Editing a minibinder against a bacterial cupin

The target is a bacterial protein, Cupin 2, conserved barrel.

Target sequence: MLYQCQKLFLYLNFIKIMEETFINLLSHKNVKINKIISPPNFISEEFIQDEDEWVILLQGSAILEINQKTKKLVKDSYIFIPAKTPHKIISTDPNIKTIWLAIHIY

Starting binder sequence: QKFTKEYEEAFNRKGKEFQDLFSEILEMDSFAEIDKLFEEKAKNDPLMAAVYALYKIFKRAYASGKKDDIDEEELDEAVLDILKAAKQ

Computed backbone of the complex, before any changes:
Amino acid sequence: MLYQCQKLFLYLNFIKIMEETFINLLSHKNVKINKIISPPNFISEEFIQDEDEWVILLQGSAILEINQKTKKLVKDSYIFIPAKTPHKIISTDPNIKTIWLAIHIY
Amino acid sequence: QKFTKEYEEAFNRKGKEFQDLFSEILEMDSFAEIDKLFEEKAKNDPLMAAVYALYKIFKRAYASGKKDDIDEEELDEAVLDILKAAKQ
Repeated sequence: MLYQCQKLFLYLNFIKIMEETFINLLSHKNVKINKIISPPNFISEEFIQDEDEWVILLQGSAILEINQKTKKLVKDSYIFIPAKTPHKIISTDPNIKTIWLAIHIY
Repeated sequence: QKFTKEYEEAFNRKGKEFQDLFSEILEMDSFAEIDKLFEEKAKNDPLMAAVYALYKIFKRAYASGKKDDIDEEELDEAVLDILKAAKQ
């Protein structure tokens, strides 16, 4: 395909709008803190991770599936996800970006 | 195509406009705000209308949960339309 540079530029910019953004706020000893920005109506893959995770929702809303049970989260909701616990985002707020603060404890 | 270099050059000259557009969109919290911005910009601007068409391809794919299912031919056609519009 001709125009590969122009195509890549446009593609990468739209991907930024459509995908989650992960911003590492702290990596110190056994703790990693990320700010995560999910687009509206976002659905994630299932994750199973070796570390504990504490997460609070700062903006928007979400439905999480954790160990095959759904949990509805709104602003200021928090949840603890123990190590090796399957979880995924079923959906995020249909109207606005959802912002999470995630603390990973290794 | 015979105008390949001219299309590339025209697109590249619009670099600032593209950067400003994407920066503005990235600050928006909702797809409804982004749609409104594009609808206003596209009214009398063929370049923005072409960019909006490409945006809709991505939006549709992600709304359906099939983000890796973007049709390459459809993508290539939308990119070409943007390049042609940028030359005008």

All structures and effects on binding described here are computational predictions, not measurements.

The first step, S30H/Y55I, is predicted to be severely damaging compared with the parent, meaning the best design so far, here the starting binder. Binder S30, in a loop, only grazes target P40 and N95, whereas Y55 in helix 3 rests against target F14 and M18. The variant cannot be placed reliably on the target. Losing a broad aromatic surface beside hydrophobic residues is a plausible cause, although the histidine may contribute. Neither edit is kept.

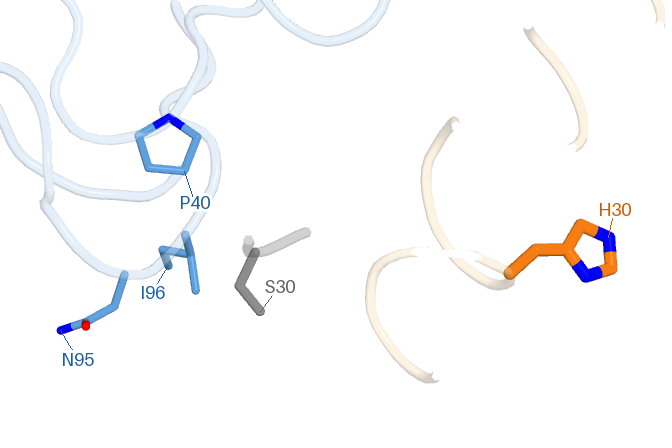
S30H near target P40, N95 and I96, with the old side chain in gray, the new one in orange and target residues in blue. Here and below, any dashes link polar atoms that lie close in one sampled model; the text counts only contacts that most of the models share.

F58M/D68Y brings a large predicted gain. In binder helix 3, methionine meets the same target residues as phenylalanine did: Y11, F14, I15 and M18. In the following loop, D68 had no consistent partner, but tyrosine lies against target I15 and hydrogen-bonds to target E19. Binder I25, F38 and V51 also close around target F14, while some contacts with target I15 and M18 lapse. The flexible methionine may let the helices settle, and tyrosine seems better suited than aspartate to a partly hydrophobic, partly acidic surface. Their contributions cannot be separated, and both pass into the new parent.

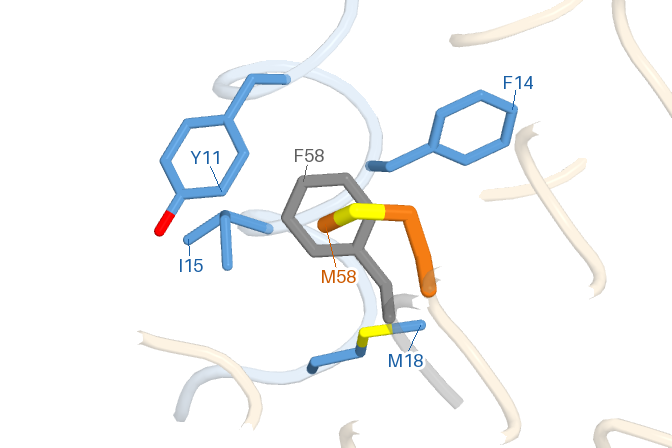
F58M with target Y11, F14, I15 and M18.

With F31Y/I82V, the binder is predicted to bind much more weakly. Binder residue 31, in helix 2, still touches target P40, and residue 82, in helix 4, still touches target L10, so the direct contacts explain little. Elsewhere, binder I25 and V51 lose target F14, and Y55 shifts from target I17 to M18. An added hydroxyl, a shorter aliphatic side chain or both may disturb the fit around the target helix. The parent stands.

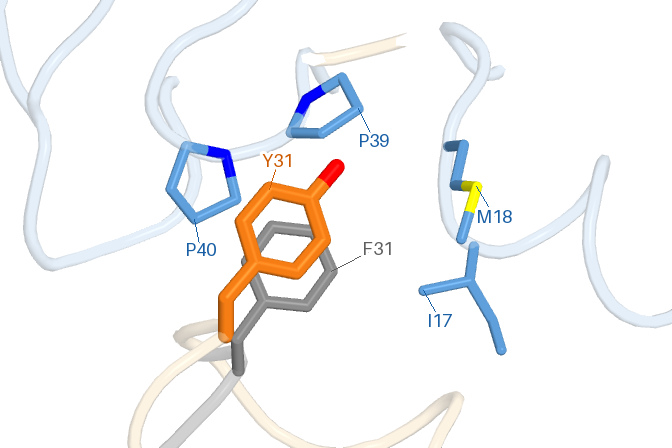
F31Y with target I17, M18, P39 and P40.

L26V/K67D is expected to reduce affinity sharply and is set aside. At the end of binder helix 1, valine keeps the contact with target I17 and the backbone hydrogen bond to target K97, but no longer reaches target K16. Binder loop residue K67 had formed a salt bridge with target E19 and further contacts with target Y11, I15 and M18. Aspartate loses these and lies near target E45. Exchanging an attraction for a likely repulsion could account for much of the loss.

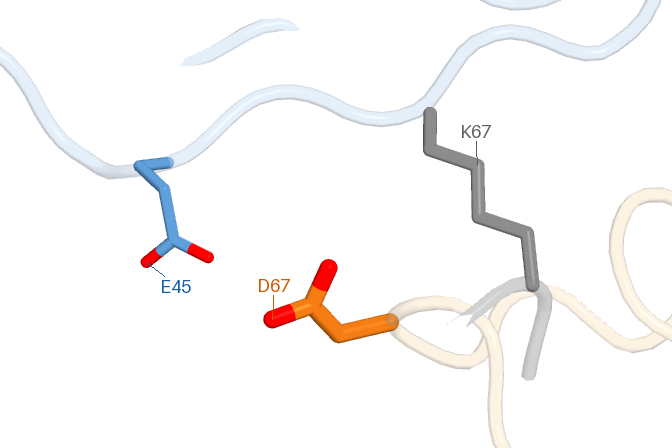
K67D with target E45.

The next step, I34T/K59R, is predicted to destabilize the complex greatly. I34 in binder helix 2 brushes target I17, while threonine makes no lasting contact. Arginine in helix 3 engages target M18 more fully than lysine did. These modest changes hardly explain the outcome, but binder Y7 and E8 also lose target Y3, and I25 loses target F14. A polar residue at 34 may weaken the packing that positions the binder's helices. Both edits are dropped.

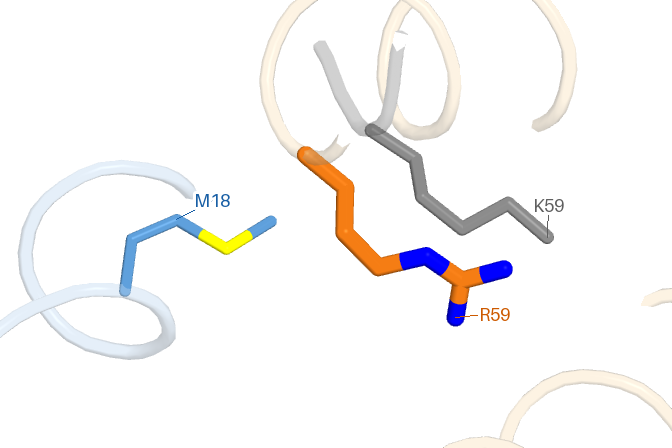
K59R with target M18.

Y55T/V79K gives a large predicted loss, leaving the parent unchanged. In the parent, binder Y55 covers target F14 and I17, and V79 in helix 4 sits against target K7 and L10. No dependable arrangement emerges for the variant. Threonine is probably too small to replace the ring, and lysine would bring a positive charge beside a target lysine and leucine, so either edit could be responsible.

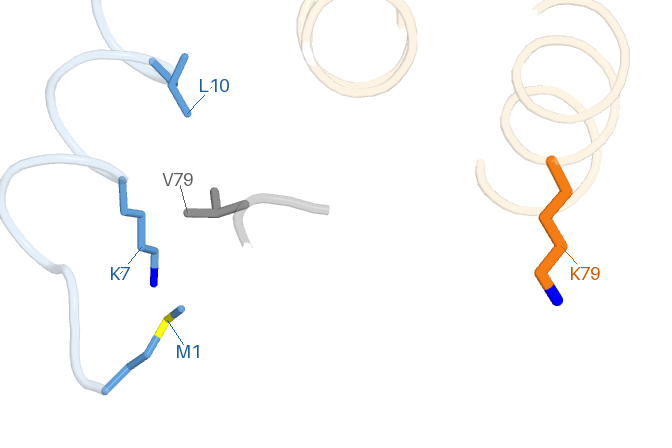
V79K with target M1, K7 and L10.

M58A/Y68R is predicted to be highly damaging. Alanine at binder position 58 retains target M18 but gives up Y11, F14 and I15. Arginine at 68 finds no stable partner, although its charge might seem to suit target E19, and the tyrosine's contacts with target I15 and E19 disappear. The result suggests that this patch needs hydrophobic bulk that a complementary charge does not replace. The parent keeps M58 and Y68.

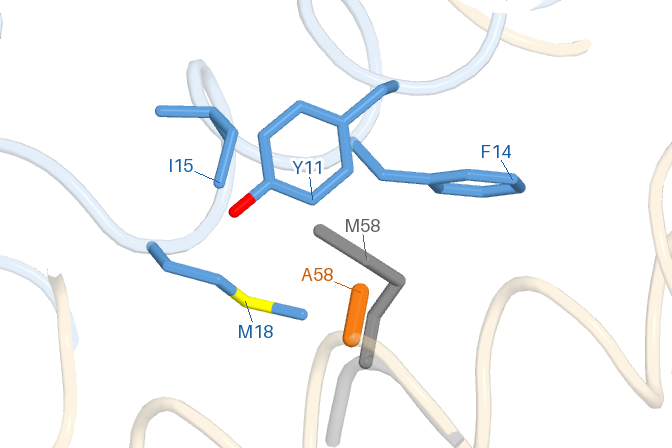
M58A with target Y11, F14, I15 and M18.

Much weaker binding is predicted for N12T/F38V, which is not carried forward. N12 in binder helix 1 has only marginal contact with target Q6, while F38 in helix 2 helps enclose target F14. The variant's position on the target is uncertain, so its new contacts are unknown. Valine would probably leave a gap beside the target's aromatic ring, and both new residues are beta-branched, a shape that helices tend to disfavor.

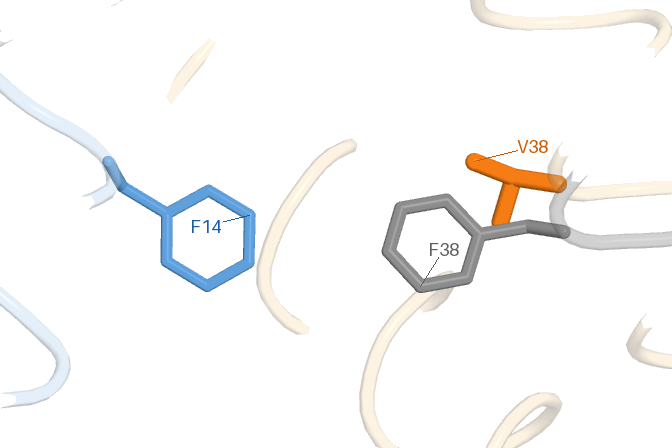
F38V with target F14.

F11S/D29L is expected to reduce affinity severely. F11 in binder helix 1 spans target Q6, F9 and L10, and binder loop residue D29 forms a backbone-to-backbone hydrogen bond with target K97. The variant yields no trustworthy complex. Leucine could in principle keep a backbone bond, whereas serine cannot cover the same surface as a phenyl ring, making F11S the likelier cause. The parent is retained.

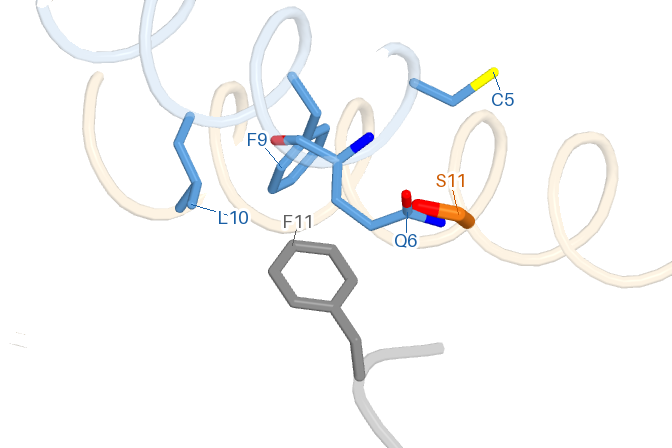
F11S with target C5, Q6, F9 and L10.

D29N/A63L is predicted to stabilize the complex. Asparagine at binder position 29 removes a negative charge and preserves the backbone bond to target K97. In helix 3, leucine reaches target loop residue N41, which alanine did not, and neighboring Y62 now also touches N41 and hydrogen-bonds to its backbone. Binder K67 and I70 lose target Y11, and K67 also loses target I15. A broader hold on the target loop may outweigh these losses, though neither edit is tested alone. This variant becomes the parent.

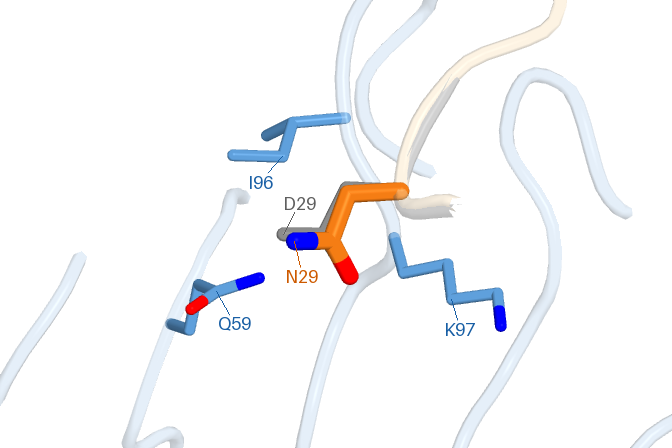
D29N with target Q59, I96 and K97.

A large predicted loss follows from E27D/I82T, and neither edit survives. Binder residue 27, in helix 1, only skims target K97 in either form. In helix 4, threonine gives up the contact that I82 made with target L10. Binder V51 picks up L10, but helix 1 loses contacts with target Y3, F9 and F14. Together with the earlier I82V variant, this suggests that position 82 needs isoleucine's full nonpolar bulk, although each test includes a second edit.

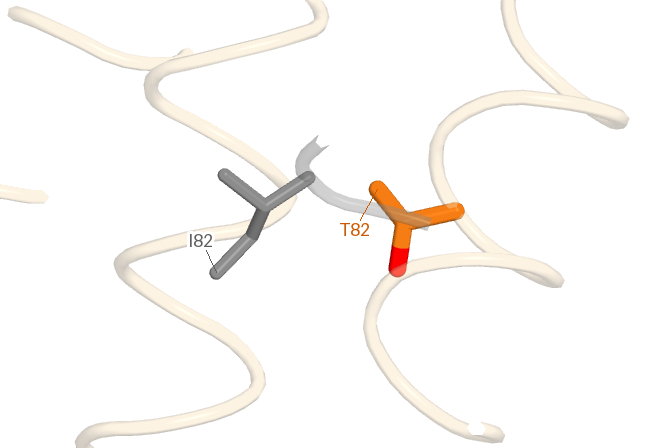
I82T in the binder.

F3Y/N29Q is predicted to be tolerated, with essentially no change in binding. Either aromatic residue at position 3 of binder helix 1 makes only glancing contact with the target's Y3. Glutamine at binder position 29 keeps the backbone bond to target K97 and adds a hydrogen bond to target Q59. The extra bond brings no evident benefit, perhaps because it merely replaces bonds to water. The parent remains as it was.

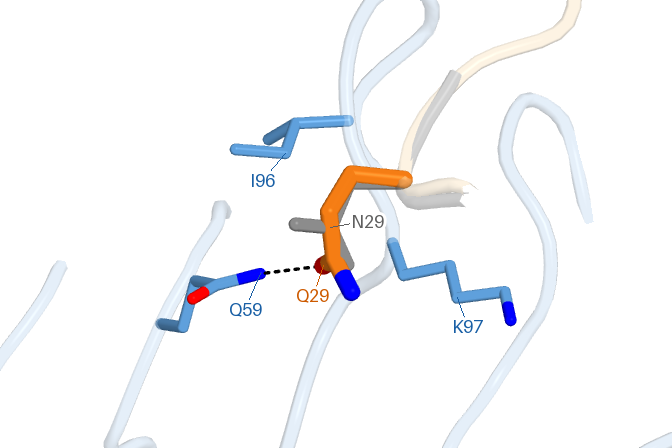
N29Q with target Q59, I96 and K97.

Y55V/D76Y is predicted to destabilize the complex severely and is discarded. It removes both the binder ring lying over target F14 and I17 and the salt bridge from D76 in helix 4 to target K7. No reliable binding geometry results. Isoleucine, threonine and valine at 55 have now all accompanied this outcome, suggesting that smaller, beta-branched residues substitute poorly for tyrosine, though the lost charge pair may matter too.

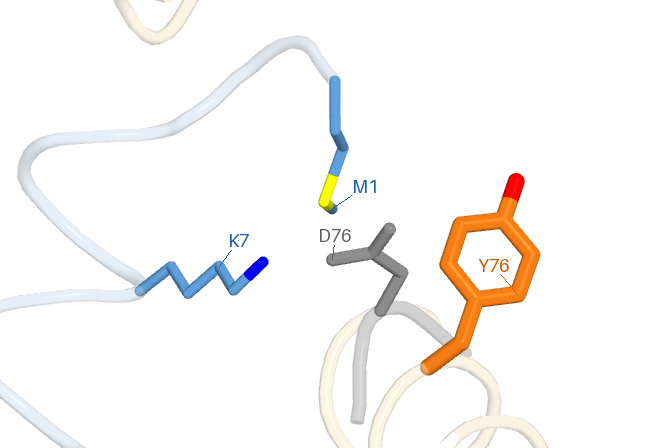
D76Y with target M1 and K7.

The N29Q/L83S variant is predicted to bind more weakly, so the parent stays. Binder Q29 again hydrogen-bonds to target Q59. In helix 4, serine trades leucine's packing against target Y3 and Q6 for a hydrogen bond to Q6. Target Y3 also loses binder T4, Y7 and E8, meeting D76 and V79 instead. Since N29Q appeared neutral alongside F3Y, L83S is the probable cause, perhaps because leucine helps hold the target tyrosine against helix 1.

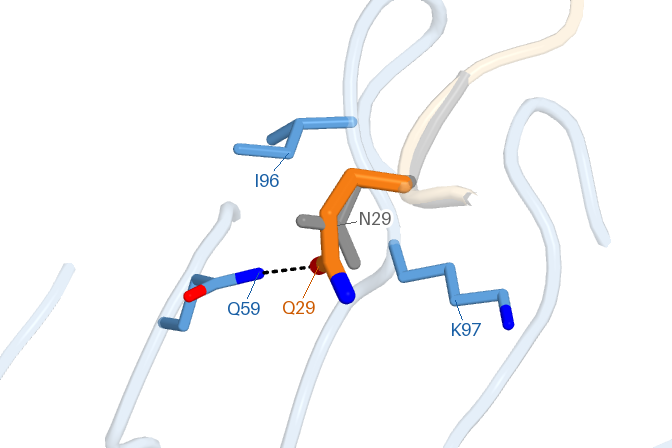
N29Q beside target Q59, I96 and K97.

For F22Y/Y62L, the predicted loss is large. F22 in binder helix 1 nestles among target F9, L10, N13 and F14. Y62 in helix 3 contacts target M18 and N41 and hydrogen-bonds to the backbone of target P40, N41 and F42. The variant has no well-defined placement. The edits may bury a hydroxyl in a largely nonpolar site while removing one from a site with polar partners. Neither is adopted.

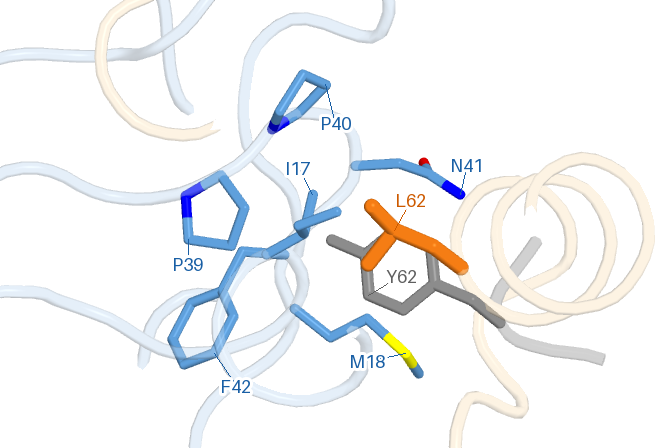
Y62L with target I17, M18, P39, P40, N41 and F42.

M58L/Y62E is expected to reduce affinity greatly, and the parent is kept. The variant's contacts cannot be modelled with confidence. At binder position 58, branched leucine may fit target Y11, F14 and I15 less readily than methionine. Glutamate at 62 removes the ring and hydroxyl that engage target M18 and the P40 loop. The loss of Y62 is shared with the preceding step, which points to its importance without proving it.

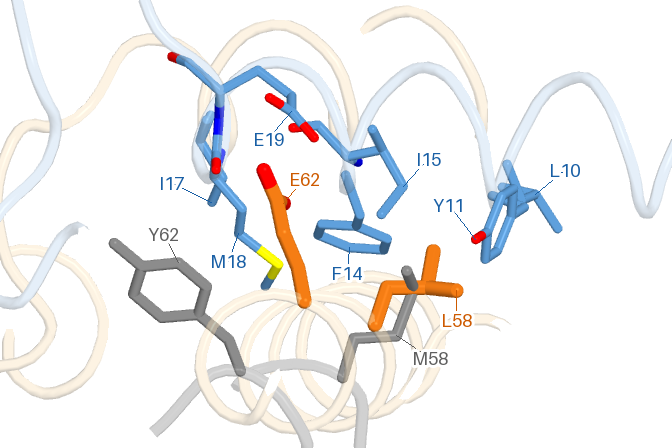
M58L/Y62E with target L10, Y11, F14, I15, I17, M18 and E19.

The best design overall carries D29N/F58M/A63L/D68Y. Its interface is modelled with confidence, and it is predicted to bind far more tightly than the starting binder.

Final binder sequence: QKFTKEYEEAFNRKGKEFQDLFSEILEMNSFAEIDKLFEEKAKNDPLMAAVYALYKIMKRAYLSGKKYDIDEEELDEAVLDILKAAKQ

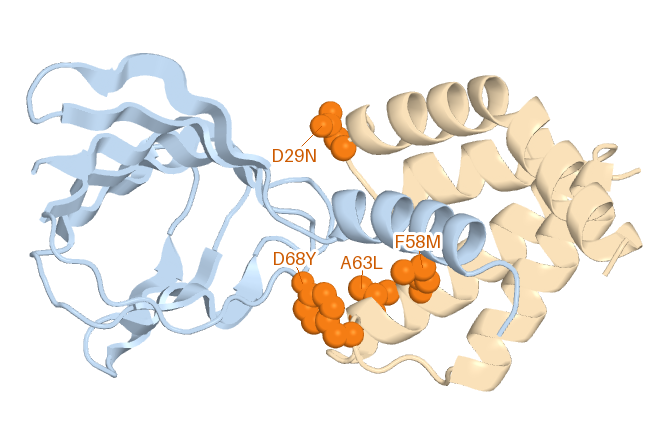
The final complex, with the target in pale blue, the binder in pale orange and side chains that differ from the start as orange spheres.

The predictions favor a binder that wraps the target's hydrophobic helix, from F9 to M18, in large nonpolar side chains. Because the edits come in pairs, the preferences at single positions are inferences. Aromatic residues suit binder positions 11, 22, 38 and 55, flexible methionine suits 58, and aliphatic V79, I82 and L83 suit the surface around target Y3 and L10.

Beside this core, the favored design has tyrosines at 62 and 68 that combine packing with hydrogen bonds, a leucine at 63 reaching target N41, a positive charge at 67 facing target E19, and negative charges at 72 and 76 facing target K7. Binder position 29 holds target K97 through its backbone and accepts asparagine or glutamine. The predictions argue against shrinking core side chains, introducing hydroxyls or charges among them, reversing the charge at 67, and giving up hydrophobic contact for an isolated hydrogen bond.